Engineer: What surface of the target does this antibody cover?

Analyst: It covers a patch of helices, loops and strand residues on methylmalonyl-CoA epimerase from Gemmatimonadota, where polar and acidic side chains lie among prolines and other nonpolar groups. The structures and all shifts in binding come from computation, not measurement.

Engineer: The target sequence is: MNGLPLDHVGVAVPSIQESAAIFEPVTGATCSHIEELPEQDVNVAFLGSVELIEPRSDSSPIARFLASHGPGLHHIAYRVADLRETLQHLNTREFQLIDQNPRPGAQGHLVAFIHPKSTGGTLIELVQHVR

The starting antibody Fv is: VH: QVQLVQSGAEVKKPGASVKVSCKAFGYTFTIYYMHWVRQAPGQGLEWVGWIMPFFGITNYAQKFQGRVTMTRDTSISTAYMELSRLRSDDTAVYYCARRRFPPNGLAIWGQGTMVTVSS VL: DIQMTQSPSSVSASVGDRVTIACRASESVDNYLNWYQQRPGKAPQLLIYAASSLESGVPSRFSGSGSGTDFTLTINSLQPEDFATYYCQQNLRGRYTFGGGTKLEIK

Folding the sequences together gives this model.
């Protein structure tokens, strides 16, 4: 199979705990413990490959997303072996990057976002799992 | 200021229905779940359910399943709770309430609506 | 649904006393446990969330502890305004259940 493997799909929700009652029967997965990401002003939890994302405050980027778009798909994440090398390659191809360098994300992994202007409107995250 | 303002007291006969409203002020109505909680006179608090205003998705306590309907009108930032086939033991104050931030409990409460069911 | 049992159902105490109220869940709720104060004729007010975190504006004489199934609300050095009814409440997976309440009365 060619192409990067799908890592997860991020879904913006007003509350992980209330939304888990909806997503558990649909996904067949049990909602994980909630991980706090204070620097990003969000909390996250996983149901298999689905990442539920809730705001920690009214100023959270997820709160702004919810206000303008409603709850729903936030991003698609692909797994990469070498995030820094992948970002350098995308830059030579003139992709607009939200993150020029890898940064810490959920579960201690390294992440970077591609700007949706370069992808036709989809927010794409690249994830490097860190051992 | 964030505020929840409820409709006035209701007196109903057994078998009737009641619909209580809760108008939200000072925040984006569609991005927070709205909960309903009731309290019979001299009794404890009892969770009735919640509505997610954006899509109108609901979750009801088992005791009320089949008798309660929660709705909303997003154009006027108002949530509704309707309880049908009323009985005398449905006499209670009915509150709407909202969370602040996860993992917070119910931090914002309406003033309550007294519903009296008597023959 | 998860059942919440509070004890005692009432307690008499004097200003300056230390009071402890217990709450037990029928199954683990992790730290998804909240405490409310309700004064007569008023809506409930959130005191403690996530088992031990004080809501903004709540005096430091209130504290919460516990996890899993057993939880405690402690009031140190009671003040006259603390005479009220107290409820615990779980919100694991967004389905709420309240305890039966504990009425705190002046001796």
């Amino acid at each position: 199979m060619n192409g990067l493997p799908l890592d997860h799909v991020g879904v913006a929700v007003p509350s992980i705990q209330e939304s888990a009652a909806i997503f558990e029967p649909v996904t067949g997965a049990t909602c994980s413990h909630i991980e706090e990401l204070p620097e990003q002003d969000v909390n996250v939890a996983f149901l298999g490959s689905v990442e539920l994302i809730e705001p920690r405050s009214d100023s959270s980027p997820i709160a702004r997303f919810l206000a303008s778009h409603g709850p729903g798909l936030h991003h698609i994440a692909y797994r990469v072996a070498d995030l820094r090398e992948t970002l350098q390659h995308l830059n030579t191809r003139e992709f607009q990057l939200i993150d020029q360098n890898p940064r810490p994300g959920a579960q201690g992994h390294l992440v970077a976002f591609i700007h949706p202007k370069s992808t036709g409107g989809t927010l794409i995250e690249l994830v490097q799992h860190v051992r | 200021q964030v505020q929840l303002v409820q409709s006035g007291a209701e007196v109903k006969k057994p078998g009737a229905s009641v619909k209580v409203s809760c108008k939200a002020f000072g925040y984006t109505f569609t991005i927070y779940y709205m909960h309903w909680v009731r309290q019979a006179p001299g009794q404890g608090l009892e969770w009735v359910g919640w509505i997610m205003p954006f899509f109108g998705i609901t979750n009801y306590a088992q005791k009320f399943q089949g008798r309660v309907t929660m709705t909303r009108d997003t154009s006027i930032s108002t949530a509704y709770m309707e309880l049908s086939r009323l009985r005398s033991d449905d006499t209670a104050v009915y509150y709407c309430a909202r969370r602040r931030f996860p993992p917070n409990g119910l931090a914002i409460w309406g003033q309550g609506t007294m519903v009296t069911v008597s023959s | 649904d998860i059942q919440m049992t509070q004890s005692p159902s009432s307690v008499s105490a004097s200003v300056g006393d230390r009071v402890t109220i217990a709450c037990r869940a029928s199954e683990s709720v992790d730290n998804y446990l909240n405490w409310y104060q309700q004064r007569p004729g008023k809506a409930p007010q959130l005191l403690i969330y996530a088992a031990s975190s004080l809501e903004s504006g709540v005096p430091s004489r209130f504290s919460g502890s516990g996890s899993g199934t057993d939880f405690t609300l402690t009031i140190n050095s009671l003040q006259p305004e603390d005479f009220a009814t107290y409820y615990c409440q779980q919100n694991l997976r967004g389905r709420y259940t309240f305890g039966g309440g504990t009425k705190l009365e002046i001796k």

Where do they meet?

Analyst: I mark binder residues HC for heavy chain or LC for light chain, numbered sequentially along each; unmarked residues are the target's. Target Glu18 sits among HC Tyr33, HC His35, HC Trp50, HC Arg99 and LC Tyr96. CDR-H2 covers Pro71, CDR-H3 lies against Arg56 to Asp58, and the light chain reaches Gln17 and Glu24. Each mutant is compared with the reference, the best design so far.

Engineer: What happens with HC Tyr33→His and LC Arg93→Gly?

Analyst: Predicted binding is essentially unchanged, and the start remains the reference. In CDR-H1, tyrosine rests against Pro14, Ser15 and Glu18 and hydrogen-bonds to Ser19; histidine keeps Pro14 and bonds to Glu18. In CDR-L3, glycine trades a salt bridge with Glu24 for a backbone hydrogen bond to Gln17. HC His35 and LC Tyr96 lose their bonds to Glu18, and HC Arg99 its bond to Ser15. Gains and losses may cancel.

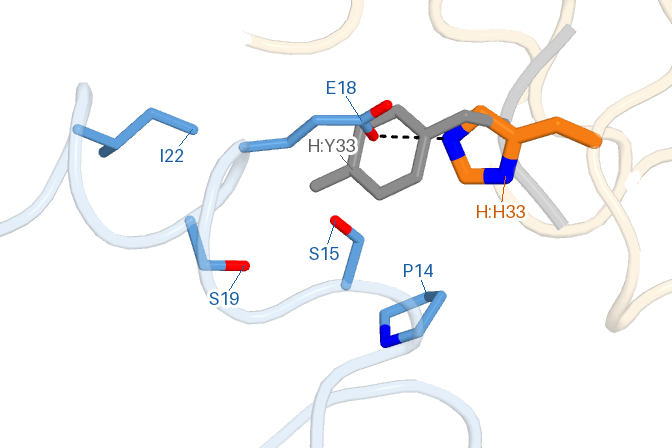
HC Tyr33→His, with the old side chain gray, the new one orange, and target Pro14, Ser15, Glu18 and Ser19 blue. Throughout, dashed lines are the polar contacts of just the one model drawn; the discussion ignores those that don't recur across predictions.

Engineer: And HC Arg99→Lys?

Analyst: Predicted affinity rises sharply, making this the reference. Like arginine, this CDR-H3 lysine forms a salt bridge with Glu18 and a hydrogen bond to Ser15. It gives up packing against Glu18 but adds a bond to Gln17. Meanwhile, LC Tyr32 bonds to the Ile34 backbone and LC Tyr96 settles against Glu18. The compact charged tip probably fits this polar cluster better than arginine's broad one.

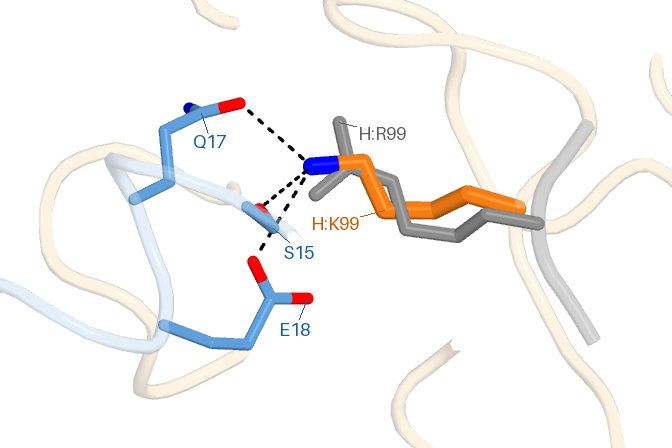
HC Arg99→Lys beside target Ser15, Gln17 and Glu18.

Engineer: How about HC Phe54→Tyr with HC Phe101→Leu?

Analyst: This mutant is predicted to bind more tightly, and both mutations carry forward. In CDR-H2, tyrosine still covers Gly70 and Pro71, and hydrogen-bonds to the backbone of His69, a residue phenylalanine only leans on. In CDR-H3, leucine keeps Ser57 and Asp58 while exchanging Arg56 for Pro55. HC Pro102 now meets Arg56, HC Pro103 meets Ser15, and HC Lys99 presses against Glu18. The added hydroxyl, the repacked loop or both could be responsible.

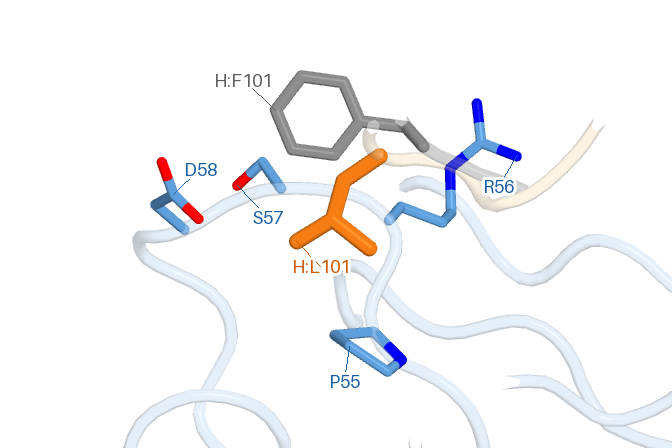
HC Phe101→Leu with target Pro55, Arg56, Ser57 and Asp58.

Engineer: What does HC Pro102→Gly do?

Analyst: It is disfavored by the calculation, so proline stays. Proline lies against Arg56, whereas glycine only grazes Gln17, Asn43, Glu54 and Pro55. Neighboring HC Pro103 also loses Ser15 and Glu54. Proline's ring restricts the backbone, so it plausibly holds CDR-H3 in a shape that flexible glycine cannot maintain.

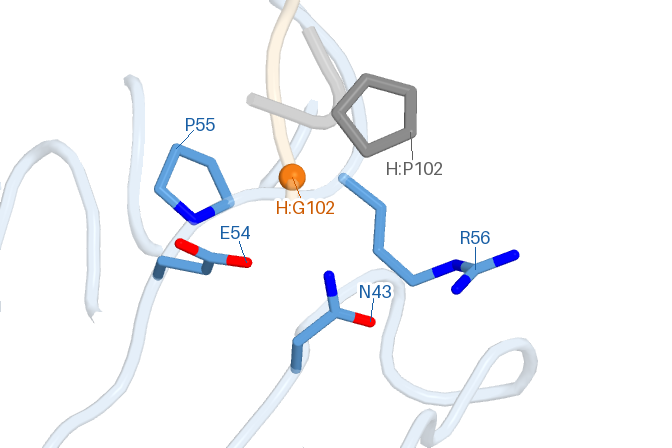
HC Pro102→Gly with target Asn43, Glu54, Pro55 and Arg56.

Engineer: What about HC Tyr33→Gln plus LC Tyr32→Phe?

Analyst: Predicted binding is greatly reduced, and neither is kept. In the reference, HC Tyr33 covers Pro14, Ser15 and Glu18 and bonds to Ser19, while LC Tyr32, in CDR-L1, touches Gln17 and Ile34 and bonds to the latter's backbone. The mutant cannot be placed reliably on the target, so its contacts offer no explanation.

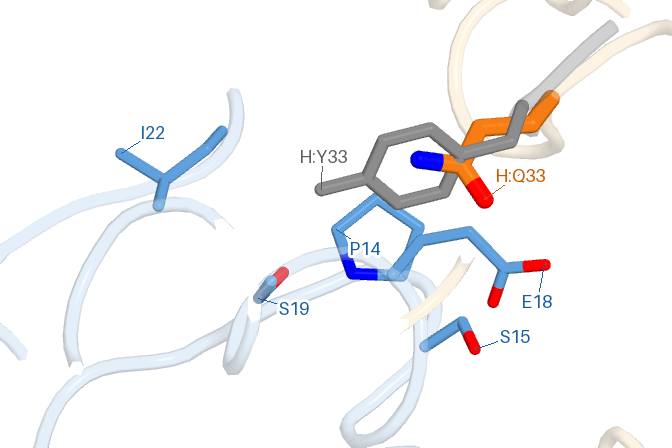
HC Tyr33→Gln with target Pro14, Ser15, Glu18 and Ser19.

Engineer: And HC His35→Asp together with LC Asn91→His?

Analyst: The predicted effect is strongly negative; the reference stands. HC His35, in CDR-H1, touches and hydrogen-bonds to Glu18, but aspartate finds no lasting contact. LC Asn91, in CDR-L3, hydrogen-bonds to Gln17, which histidine merely brushes. HC Asn104 gains bonds to Ser15 and Glu18, yet others disappear, including that from HC Lys99 to Ser15. An acid near Glu18 may be repelled, though either mutation could do the damage.

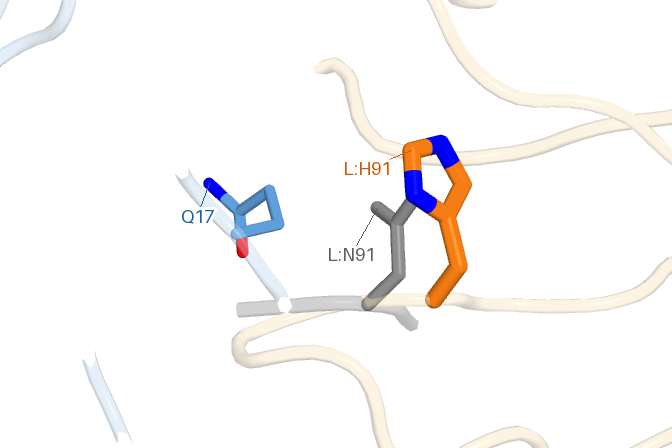
LC Asn91→His beside target Gln17.

Engineer: How does LC Asp30→Tyr fare?

Analyst: Predicted affinity holds about level, and aspartate is retained. Its hydrogen bond from CDR-L1 to target His33 disappears, and tyrosine makes no consistent contact instead. That bond apparently contributes little.

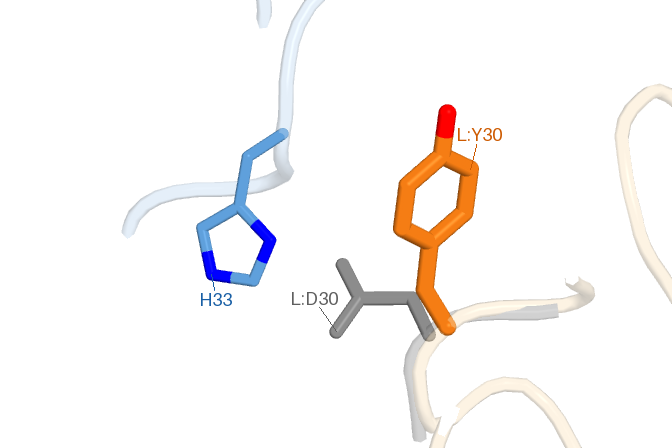
LC Asp30→Tyr with target His33.

Engineer: What comes of HC Ile31→Met and HC Tyr33→Phe?

Analyst: Predicted binding is improved, and this CDR-H1 pair joins the reference. Where isoleucine touches only Leu66, the longer methionine spreads across Ala63, Leu66 and Ala67, a nonpolar helix face. Phenylalanine preserves the ring's contacts with Pro14, Ser15 and Glu18 but drops the Ser19 hydrogen bond. The hydroxyl looks dispensable, although the gain cannot be assigned to either mutation alone.

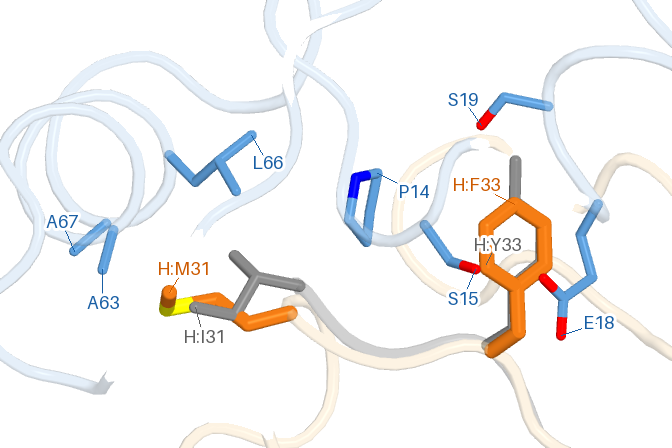
HC Tyr33→Phe and HC Ile31→Met with target Pro14, Ser15, Glu18, Ala63, Leu66 and Ala67.

Engineer: And HC Phe33→Glu with HC Leu101→Ile?

Analyst: Predicted affinity falls steeply, so both are discarded. Glutamate bonds to Ser15, but loses the ring's contact with Pro14 and puts negative charge beside Glu18. Isoleucine keeps Pro55 and Ser57 while swapping Asp58 for Arg56. The light chain gains contacts with Gln17 as HC Lys99 loses its bond there. Charge repulsion is a likely cause, though it is not isolated.

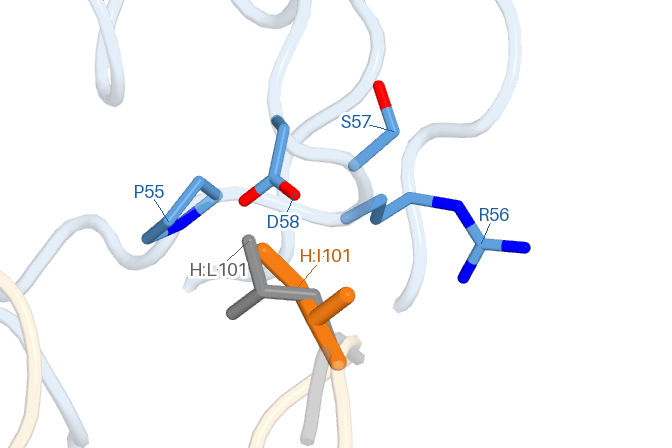
HC Leu101→Ile with target Pro55, Arg56, Ser57 and Asp58.

Engineer: What does LC Tyr32→Lys do?

Analyst: The predicted effect is roughly neutral, leaving the reference in place. Tyrosine lies against Ile34 and bonds to its backbone; lysine only skims Gln17 and Ile34. The ring's contacts seem to matter less than their appearance suggests.

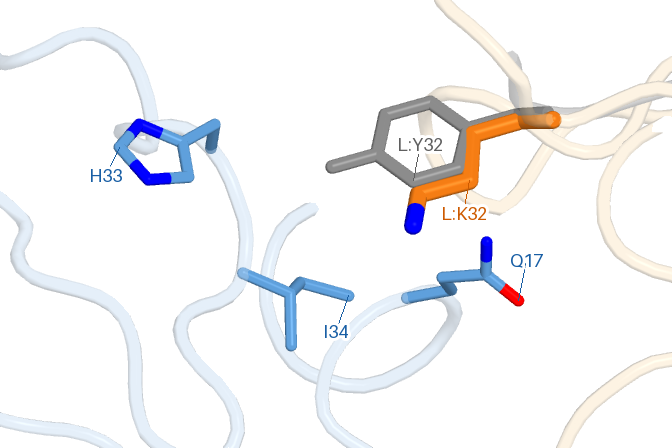
LC Tyr32→Lys with target Gln17, His33 and Ile34.

Engineer: And LC Tyr32→Val?

Analyst: Predicted binding is again about unchanged, and tyrosine stays. Valine loses Ile34 and scarcely reaches Gln17, while LC Asn91 loses its backbone bond to Gln17. With both a long charged residue and a small nonpolar one tolerated, this position appears permissive.

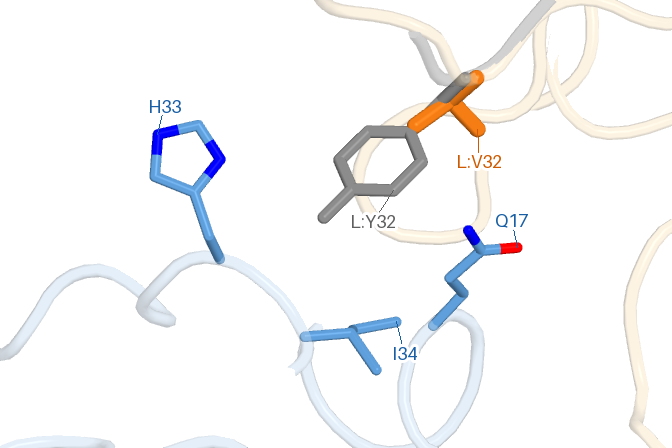
LC Tyr32→Val with target Gln17, His33 and Ile34.

Engineer: How about HC Phe33→Asn plus LC Tyr32→Gln?

Analyst: This mutant is predicted to bind more weakly and is set aside. Asparagine hydrogen-bonds to Glu18 but gives up the ring's packing, and glutamine touches Gln17 instead of Ile34. HC Trp50 also loses Ile22, and HC Met52 loses Pro71. Given the tolerance at LC position 32, the missing HC ring is the likelier cause.

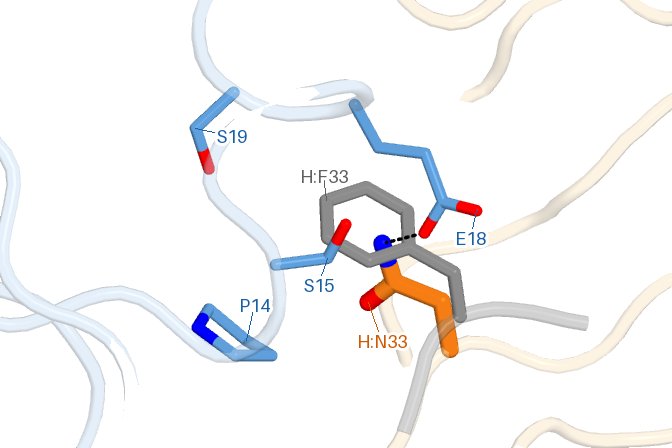
HC Phe33→Asn with target Pro14, Ser15, Glu18 and Ser19.

Engineer: What happens with HC Tyr54→Leu and LC Tyr32→Leu?

Analyst: The calculation disfavors the pair, so both tyrosines remain. HC Leu54 keeps Pro71 but loses Gly70 and the bond to the His69 backbone. LC Leu32 rests on Gln17 rather than Ile34. Elsewhere, LC Asn91 loses its bonds to Gln17, and HC Met31 leaves Ala63. Reduced coverage by CDR-H2 may matter, but so may these knock-on losses.

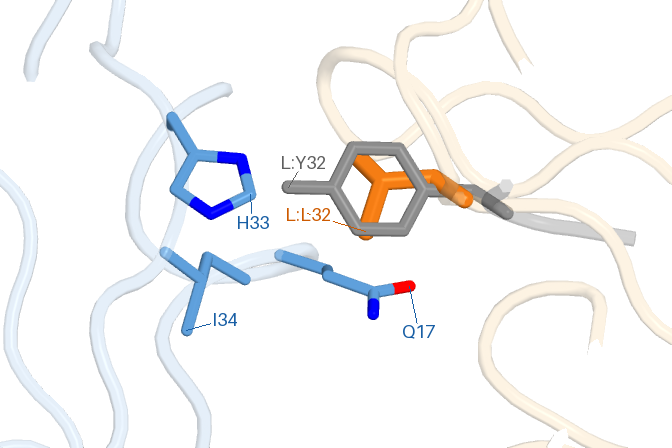
LC Tyr32→Leu with target Gln17, His33 and Ile34.

Engineer: And HC Phe33→Tyr with HC Pro102→Ala?

Analyst: Predicted binding is much reduced, and neither carries forward. Tyrosine keeps the ring's contacts and restores the Ser19 bond. Alanine touches Glu54 instead of Arg56, and HC Pro103 loses Ser15 and Glu54, just as with glycine. Since earlier references accommodate HC Tyr33, suspicion falls mainly on removing the proline.

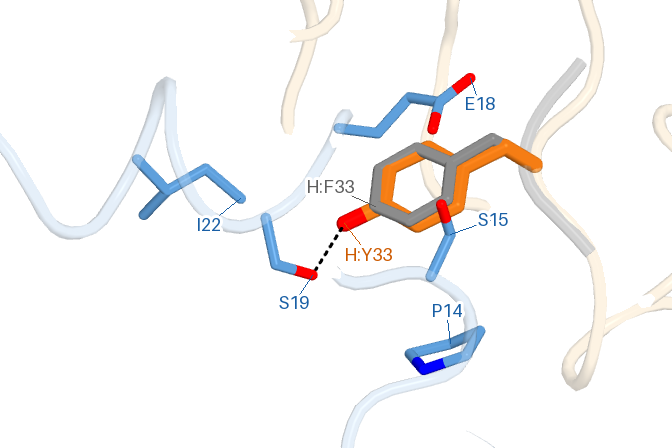
HC Phe33→Tyr with target Pro14, Ser15, Glu18 and Ser19.

Engineer: Which design comes out best overall?

Analyst: The one combining HC Ile31→Met, HC Tyr33→Phe, HC Phe54→Tyr, HC Arg99→Lys and HC Phe101→Leu with the original light chain. It is predicted to bind far more tightly than the start, and its interface is modelled with confidence.

Its sequence is: VH: QVQLVQSGAEVKKPGASVKVSCKAFGYTFTMYFMHWVRQAPGQGLEWVGWIMPYFGITNYAQKFQGRVTMTRDTSISTAYMELSRLRSDDTAVYYCARKRLPPNGLAIWGQGTMVTVSS VL: DIQMTQSPSSVSASVGDRVTIACRASESVDNYLNWYQQRPGKAPQLLIYAASSLESGVPSRFSGSGSGTDFTLTINSLQPEDFATYYCQQNLRGRYTFGGGTKLEIK

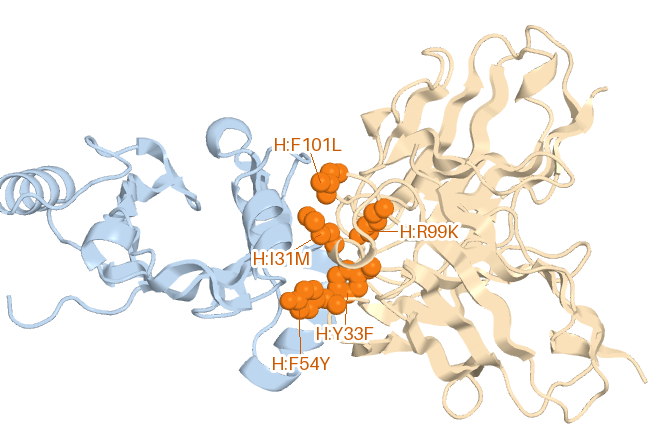
The whole final complex, with the target pale blue, the binder pale orange, and side chains that differ from the start as orange spheres.

Engineer: So what does this target want from a binder?

Analyst: The predictions favor positive charge and hydrogen-bond partners around target Ser15, Gln17 and Glu18. Lysine at HC 99 has the clearest support, accompanied by HC His35 and LC Asn91. They also favor proline at HC 102, probably to shape CDR-H3. Paired mutations point, less directly, to an aromatic ring at HC 33, methionine at HC 31 against the nonpolar helix face, tyrosine at HC 54 along His69 to Pro71, and leucine at HC 101 beside Pro55. LC positions 30 and 32 appear tolerant. The predictions argue against acids near Glu18, amides in place of the HC 33 ring, and replacing HC Pro102 with a more flexible residue.